The target is Activator of Hsp90 ATPase homolog 1-like protein from Alphaproteobacteria.

Target sequence: MTELPKNYEEIIQVSASQEACFQAVATQMDKWWTRSTEGGLNGVGDKVTARFPPDYGFWTFEATSFERPNCIKMICTDAHHKVEGQPKEIDQEWLGTKIIWEFKTIGGKTEIKMTHEGLTPMLNCWEICLDGWNHFFKNSLKSFLCGEEPSPHVSI

Starting binder sequence: NIELEAYYYLIRAARYGEPSSESFRKIEENFKDYLNEKVYYRILYIMYLLSEESGETETSREIREKLIEILERKKEELEEEIEEEQ

Predicted complex (target, then binder):
């Protein structure tokens, strides 16, 4: 009867092309996720680091699958997360987790599904990260792809 | 830090194609006794996901059973706490 907790998984739909959506994740995280993005993904083995200055931390991901324009899989290979008022145990909770991006054209629109495998309610950082992905994935990325003002993290 | 070493081992093992059964055995033998239960649970969860991706069904089942055992024990502890407070 006990079931494993479910991974964070959300879907958005946008009118941008599947290629544009793929590119937004692959090389344009600085536009919708954080201005302090270093690197980008152009193939398996490529790395990107999302930083949240001044002191909220960063995550580094390595592409383990890169199937343009359909799918990106990336594993977190370095993780540092610090939030005042949260336990220090959140620091590396993303380490080893995987983010799967799937892009599919349905009815003239692009459906983007993001699954963060290992991000579950059992993590200490669950509530903060849930709010973060709901903001950055569901709102900021969607706005970016719709030609509206995105809301990436900016320094101070 | 033993937690970090466990994570980096798993990332390397997956990258270089080590069977999940071998990774699971090494974690149980070399790391489990040095990890608190929350950290152990997270590492098990990552191994479970890796075993599912590689199609190693028997290893996946074994890890899932350990994950469920931990969750059920935690549920029982919480239920006991609630009854004692009433």
């Amino acid at each position: 009867m006990t079931e494993l907790p479910k991974n964070y998984e959300e879907i958005i739909q946008v009118s941008a092309s599947q290629e544009a959506c793929f590119q937004a994740v692959a090389t344009q995280m600085d536009k919708w996720w954080t201005r302090s993005t270093e690197g980008g993904l152009n193939g398996v083995g490529d790395k990107v680091t999302a930083r949240f200055p001044p002191d909220y931390g960063f995550w580094t991901f390595e592409a383990t699958s890169f199937e343009r324009p359909n799918c990106i899989k990336m594993i977190c290979t370095d993780a540092h997360h610090k939030v005042e008022g949260q336990p220090k145990e959140i620091d590396q909770e993303w380490l080893g987790t995987k983010i799967i991006w799937e892009f599919k054209t349905i009815g003239g629109k692009t459906e983007i599904k993001m699954t963060h495998e290992g991000l579950t309610p059992m993590l200490n950082c669950w509530e903060i990260c849930l709010d973060g992905w709901n903001h950055f994935f569901k709102n900021s990325l969607k706005s970016f792809l719709c030609g509206e003002e995105p809301s990436p993290h900016v320094s101070i | 830090n033993i937690e970090l070493e466990a994570y980096y081992y798993l990332i390397r093992a997956a990258r270089y194609g080590e069977p999940s059964s071998e990774s699971f055995r090494k974690i149980e033998e070399n790391f489990k006794d040095y990890l608190n239960e929350k950290v152990y649970y997270r590492i098990l969860y990552i191994m479970y996901l890796l075993s599912e991706e590689s199609g190693e069904t028997e290893t996946s089942r074994e890890i899932r059973e350990k994950l469920i055992e931990i969750l059920e024990r935690k549920k029982e502890e919480l239920e006991e706490e609630i009854e004692e407070e009433q």

All structures and changes in binding described here are computed predictions, not measurements.

## Variant 1

Ile46Leu alters a residue in binder helix 3 that rests against target Gly96. The predicted effect on binding is strongly favorable, and this becomes the best design so far. Leucine reaches target Thr97 as well as Gly96, probably because branching farther from the backbone suits this surface.

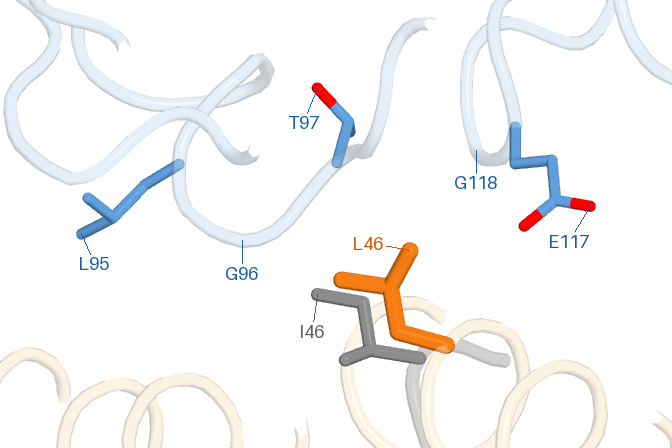
Ile46Leu near target Gly96 and Thr97, with the old side chain gray, the new one orange and target residues blue. The close-ups each come from a single predicted structure, whose polar contacts are dashed; only those that persist from model to model count as bonds in the text.

## Variant 2

Leu46Val shortens the side chain touching target Gly96 and Thr97. The modelled interface is much less stable, so leucine stays. Valine loses Thr97, and binder Tyr45 and Glu53 each lose a polar contact, suggesting that position 46 helps seat the whole helix.

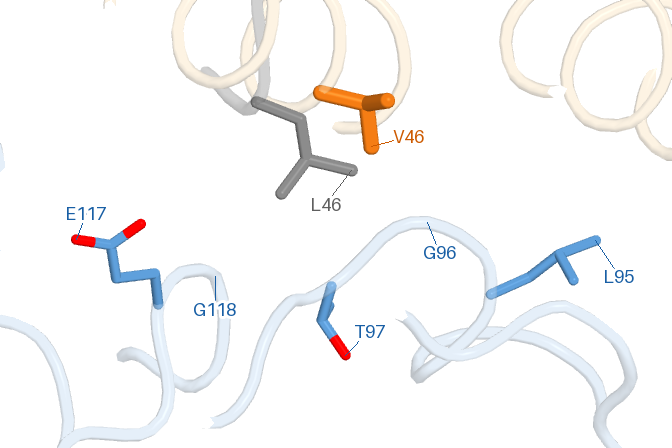
Leu46Val near target Gly96 and Thr97.

## Variant 3

Ala14Phe+Glu72Pro replaces an alanine grazing target Thr64 and Ile75 and a glutamate hydrogen-bonded to target Thr2. Relative to the best design so far, the predicted interaction is much weaker, and both substitutions are dropped. Phe14 meets Ile75, but Pro72 loses Thr2, and binder Ile68 and Leu71 lose target Leu4. Proline may distort helix 4, although its effect is not isolated.

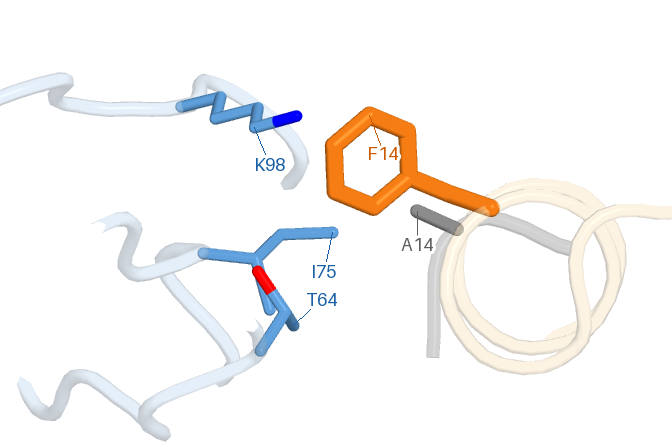
Ala14Phe near target Thr64 and Ile75.

## Variant 4

Ile11Phe+Tyr41Met+Leu46Ser+Glu72Leu changes four contact residues. Ile11 touches target Ile75, Thr77, Leu95 and Gly96; Tyr41 touches Met122; Leu46 touches Gly96 and Thr97; and Glu72 bonds to Thr2. Affinity is estimated to be far lower, and the variant is discarded. No reliable binding arrangement emerges, so the contacts cannot identify a cause.

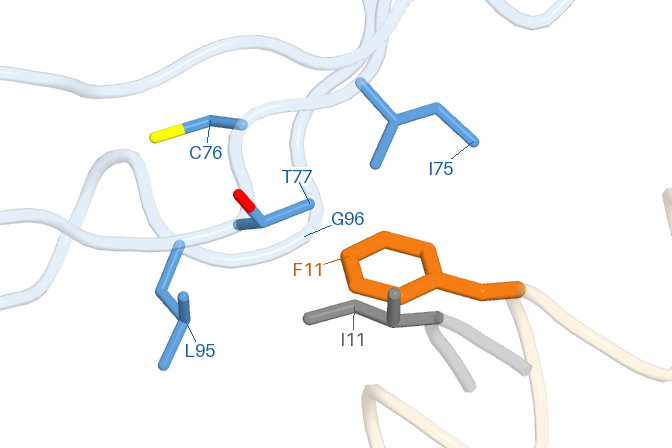
Ile11Phe near target Ile75, Thr77, Leu95 and Gly96.

## Variant 5

Ile68Val trims a helix 4 residue lying against target Thr2, Glu3 and Leu4. Predicted affinity is essentially unaltered, and isoleucine is retained. Valine only brushes Thr2 and Leu4, so close packing here appears dispensable.

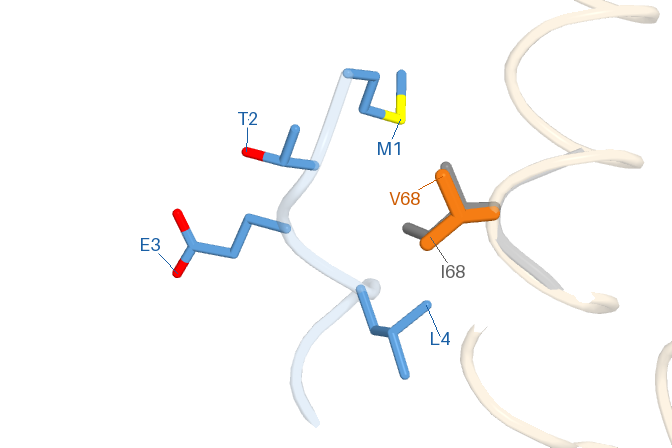
Ile68Val near target Thr2, Glu3 and Leu4.

## Variant 6

Leu10Ala shrinks a helix 1 residue in marginal contact with target Gly96. The computed effect on binding is strongly detrimental, and leucine is kept. Alanine makes no lasting contact, while binder Ile11 loses target Thr77 and Leu95. Some bulk at position 10 may be needed to position helix 1.

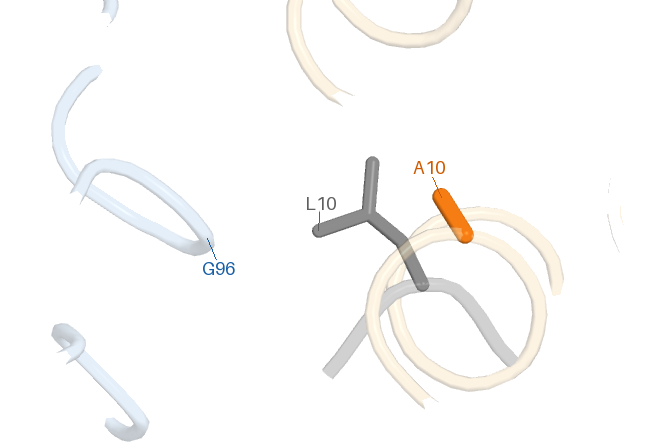
Leu10Ala near target Gly96.

## Variant 7

Arg42Leu replaces a residue lying against target Glu93 and Leu123. The interface is predicted to be much less stable, so arginine remains. Leucine keeps Leu123 and gains target Gly118 but leaves Glu93. A purely nonpolar group may be poorly suited to this partly acidic site.

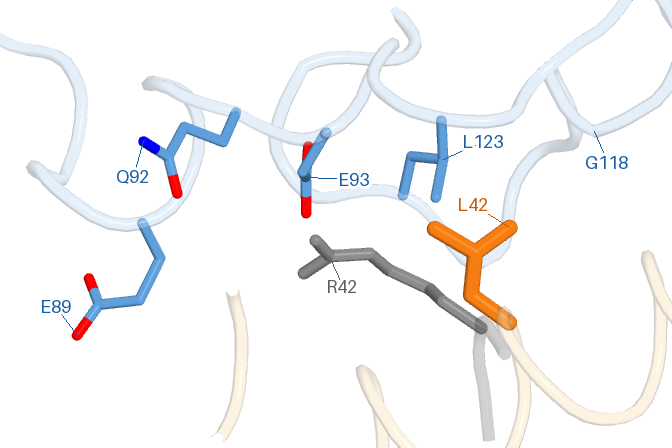
Arg42Leu near target Glu93, Gly118 and Leu123.

## Variant 8

Tyr45Asn+Leu49Val alters two helix 3 residues. Tyr45 covers target Pro5, Gly118 and Thr120 and hydrogen-bonds to Asn7 and the Pro5 backbone, while Leu49 touches target Glu117. The modelled interaction is weaker, and neither substitution is kept. Val49 still meets Glu117, but Asn45 only skims Gly118 and Thr120, making loss of the ring a plausible cause.

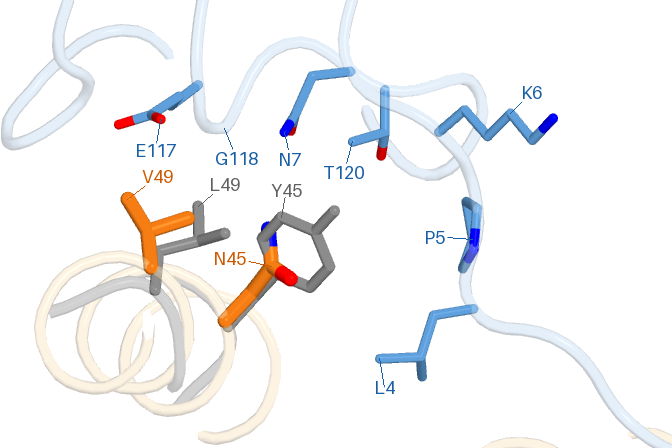
Tyr45Asn+Leu49Val near target Pro5, Asn7, Glu117, Gly118 and Thr120.

## Variant 9

Arg42Asn+Tyr45Phe replaces the arginine beside target Glu93 and Leu123 and removes the hydroxyl from the tyrosine bonded to target Pro5 and Asn7. Estimated affinity is higher, making this the best design so far. Phe45 preserves the ring's packing without the hydrogen bonds, Asn42 makes only light contact, and binder Lys38 gains a bond to the target's Met122 backbone. The ring seems to matter more than its hydroxyl, but neither substitution can be credited alone.

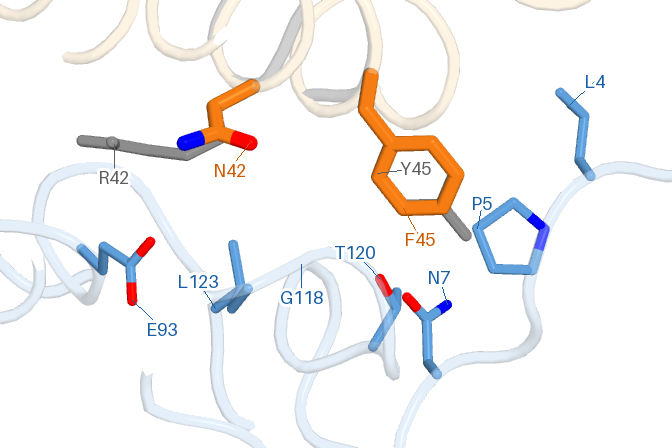
Arg42Asn+Tyr45Phe near target Pro5, Asn7, Glu93, Thr120 and Leu123.

## Variant 10

Tyr7Lys+Leu50Phe changes a tyrosine touching target Leu95 and a leucine with no stable target contact. Predicted affinity is about the same, and the pair is not adopted. Lys7 keeps Leu95 and hydrogen-bonds to the target's Gln92 backbone, while Phe50 remains unengaged. Loss of packing between binder Arg15 and target Glu62 may offset the gain.

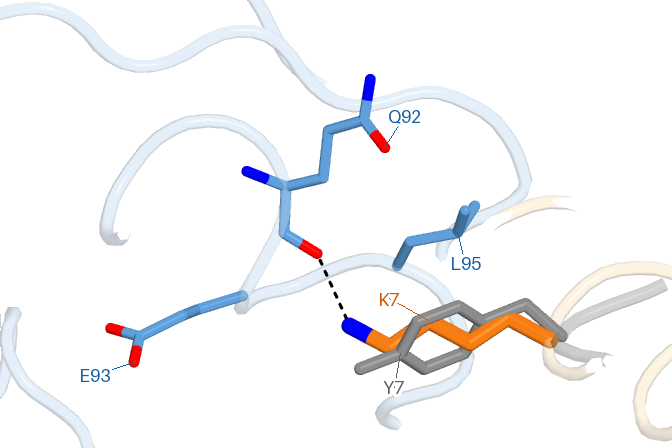
Tyr7Lys near target Gln92 and Leu95.

## Variant 11

Phe45Tyr+Leu46Trp restores the hydroxyl on the ring covering target Pro5, Gly118 and Thr120, and enlarges the residue on Gly96 and Thr97. The predicted effect on binding is strongly detrimental, and both are rejected. The complex cannot be modelled with confidence. Because earlier designs accommodate Tyr45, crowding by tryptophan is the likelier cause.

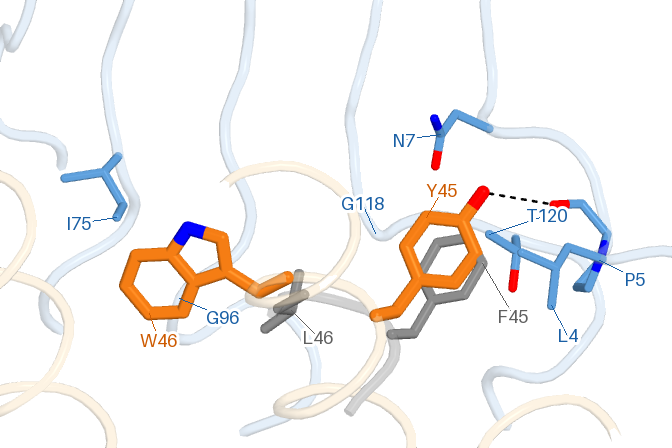
Phe45Tyr+Leu46Trp near target Pro5, Gly96, Gly118 and Thr120.

## Variant 12

Asn42Lys+Glu72Gln replaces the asparagine grazing target Glu93 and Leu123 and the glutamate bonded to target Thr2. The computed interface is less stable, so neither is carried forward. Lys42 hydrogen-bonds to the backbone of target Gln92, Glu93 and Leu95, and Gln72 keeps the Thr2 bond, while binder Lys38 trades its bond to target Met122 for one to Asn124. These contacts do not readily explain the decline.

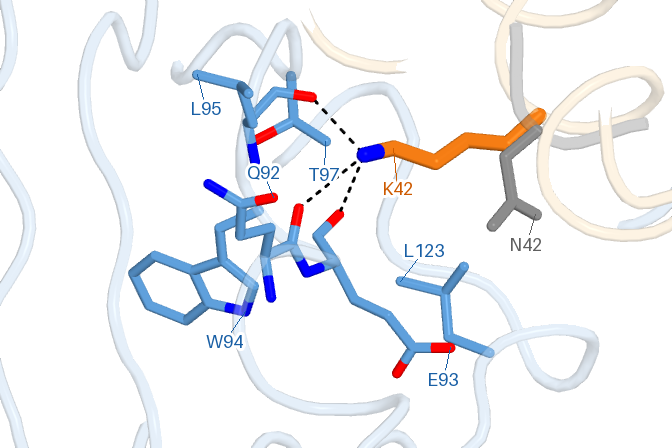
Asn42Lys near target Gln92, Glu93 and Leu95.

## Variant 13

Leu46Phe puts a ring in place of the leucine on target Gly96 and Thr97. The predicted interaction is much weaker, and leucine again stays. Phenylalanine exchanges Thr97 for target Ile75, while binder Ile11 loses Gly96 and Phe45 loses target Pro5. The ring probably displaces its neighbors, consistent with a site selective for both size and shape.

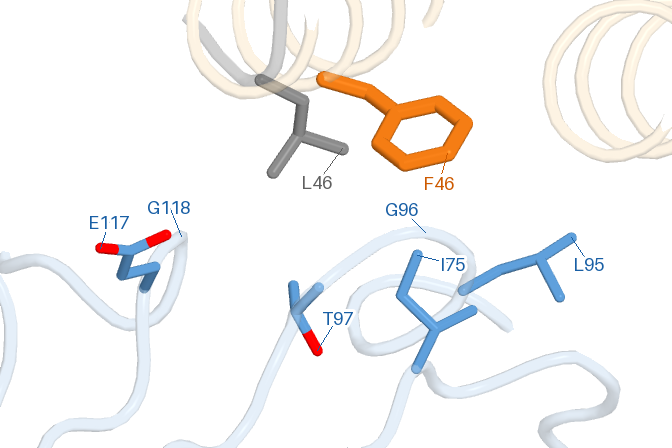
Leu46Phe near target Ile75, Gly96 and Thr97.

## Variant 14

Leu4Lys+Tyr7Lys+Leu10Val+Ala14Glu remodels binder helix 1, where the original residues touch target Gln92, Leu95, Gly96 and Ile75, respectively, the last two only lightly. Affinity is estimated to be higher, and this becomes the best design so far.

Lys4 forms a salt bridge with target Asp78, Lys7 bonds to the backbone of target Gln92 and Leu95, and Val10 settles against Gly96. Glu14 hydrogen-bonds to target Thr64 and pairs with target Lys98. Complementary charges plausibly contribute, although no substitution is isolated and Lys7 brings no net gain in variant 10.

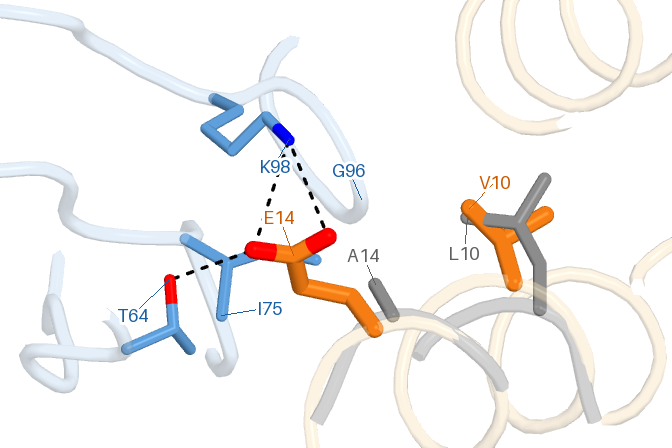
Leu10Val+Ala14Glu near target Thr64, Ile75, Gly96 and Lys98.

## Variant 15

Arg64Tyr changes a helix 4 residue resting on target Leu4. Predicted affinity is essentially unaltered, and arginine is retained. Tyrosine makes the same contact, suggesting that nonpolar surface matters here more than charge.

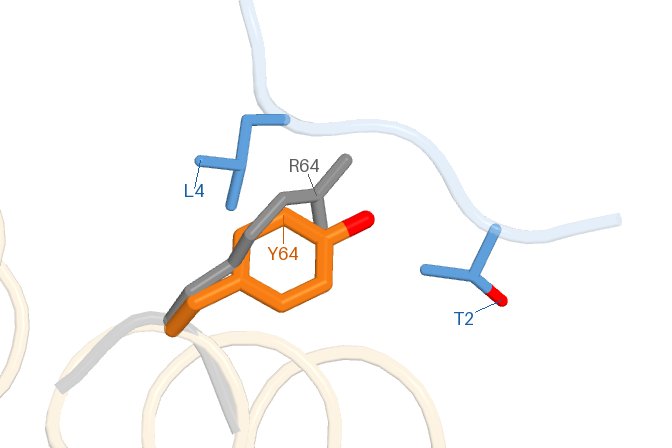
Arg64Tyr near target Thr2 and Leu4.

## Variant 16

Leu49His+Leu50Phe replaces leucines that touch target Glu117 and graze target Lys98, respectively. The modelled effect on binding is neutral, and the pair is not kept. His49 retains Glu117 and hydrogen-bonds to target Asn7, whereas Phe50 has no lasting contact. Contacts lost by binder Lys4, Lys7 and Ile11 may balance the new bond.

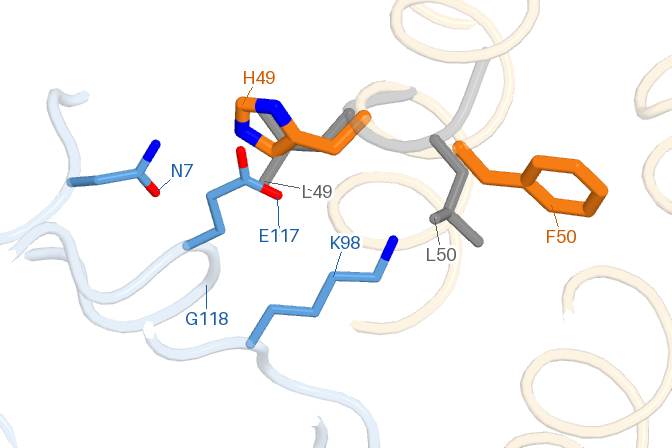
Leu49His+Leu50Phe near target Asn7, Lys98 and Glu117.

## Variant 17

Leu49His alone changes the residue against target Glu117. The interface is predicted to be about as stable as before, so leucine stays. Histidine again bonds to target Asn7, but binder Glu53 loses its salt bridge with target Lys73, possibly cancelling the benefit.

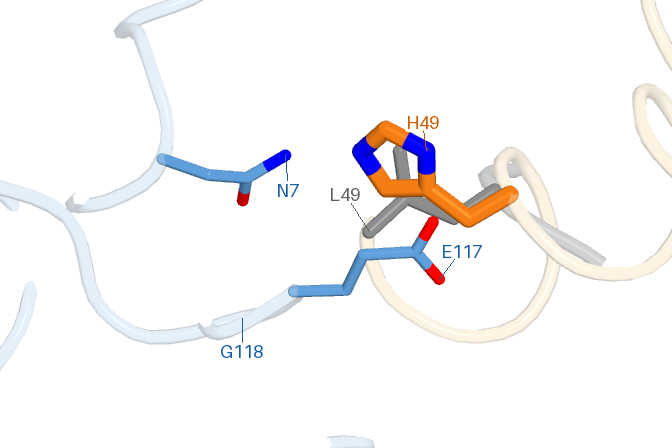
Leu49His near target Asn7 and Glu117.

## Variant 18

Tyr41Phe removes the hydroxyl from a ring touching target Pro5 and Met122. The predicted interaction is neither stronger nor weaker, and tyrosine is retained. Phenylalanine preserves both contacts, so the hydroxyl appears to add little.

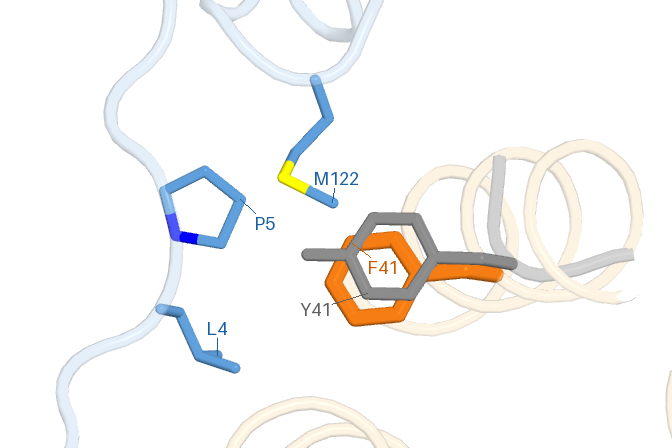
Tyr41Phe near target Pro5 and Met122.

## Final design and target preferences

The best design overall is variant 14, which carries Leu4Lys+Tyr7Lys+Leu10Val+Ala14Glu+Arg42Asn+Tyr45Phe+Ile46Leu. It is predicted to bind much better than the starting design, with a confidently modelled interface.

Final binder sequence: NIEKEAKYYVIRAERYGEPSSESFRKIEENFKDYLNEKVYYNILFLMYLLSEESGETETSREIREKLIEILERKKEELEEEIEEEQ

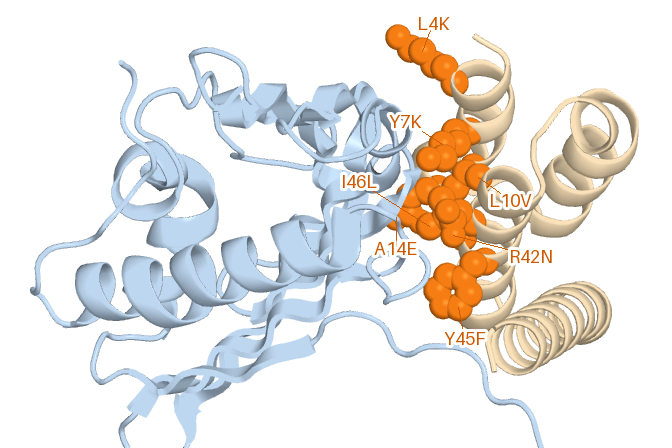
The final complex, with the target pale blue, the binder pale orange and side chains that differ from the start as orange spheres.

The predictions favor a nonpolar center with closely fitted side chains. The clearest preference is for leucine at binder position 46, against target Gly96 and Thr97. Binder Ile11 and a medium aliphatic residue at position 10 extend this patch, while aromatic rings at 41 and 45 cover target Pro5, Met122, Gly118 and Thr120 without apparently needing hydroxyls. Helix 4 packs against target Thr2 and Leu4 and tolerates tyrosine at 64 or valine at 68.

Around this center, the favored design has complementary polar groups. Binder Lys4 faces target Asp78, Lys7 bonds to the target backbone, Arg15 pairs with target Glu62, and Glu14 and Glu53 meet target Lys98. Asn42 is favored in combination with Phe45.

The predictions argue against isoleucine, valine or phenylalanine at binder position 46, alanine at 10 and leucine at 42. Tryptophan at 46, asparagine at 45 and proline at 72 are also suspect, though tested only in combination. An added hydrogen bond does not by itself ensure better predicted binding.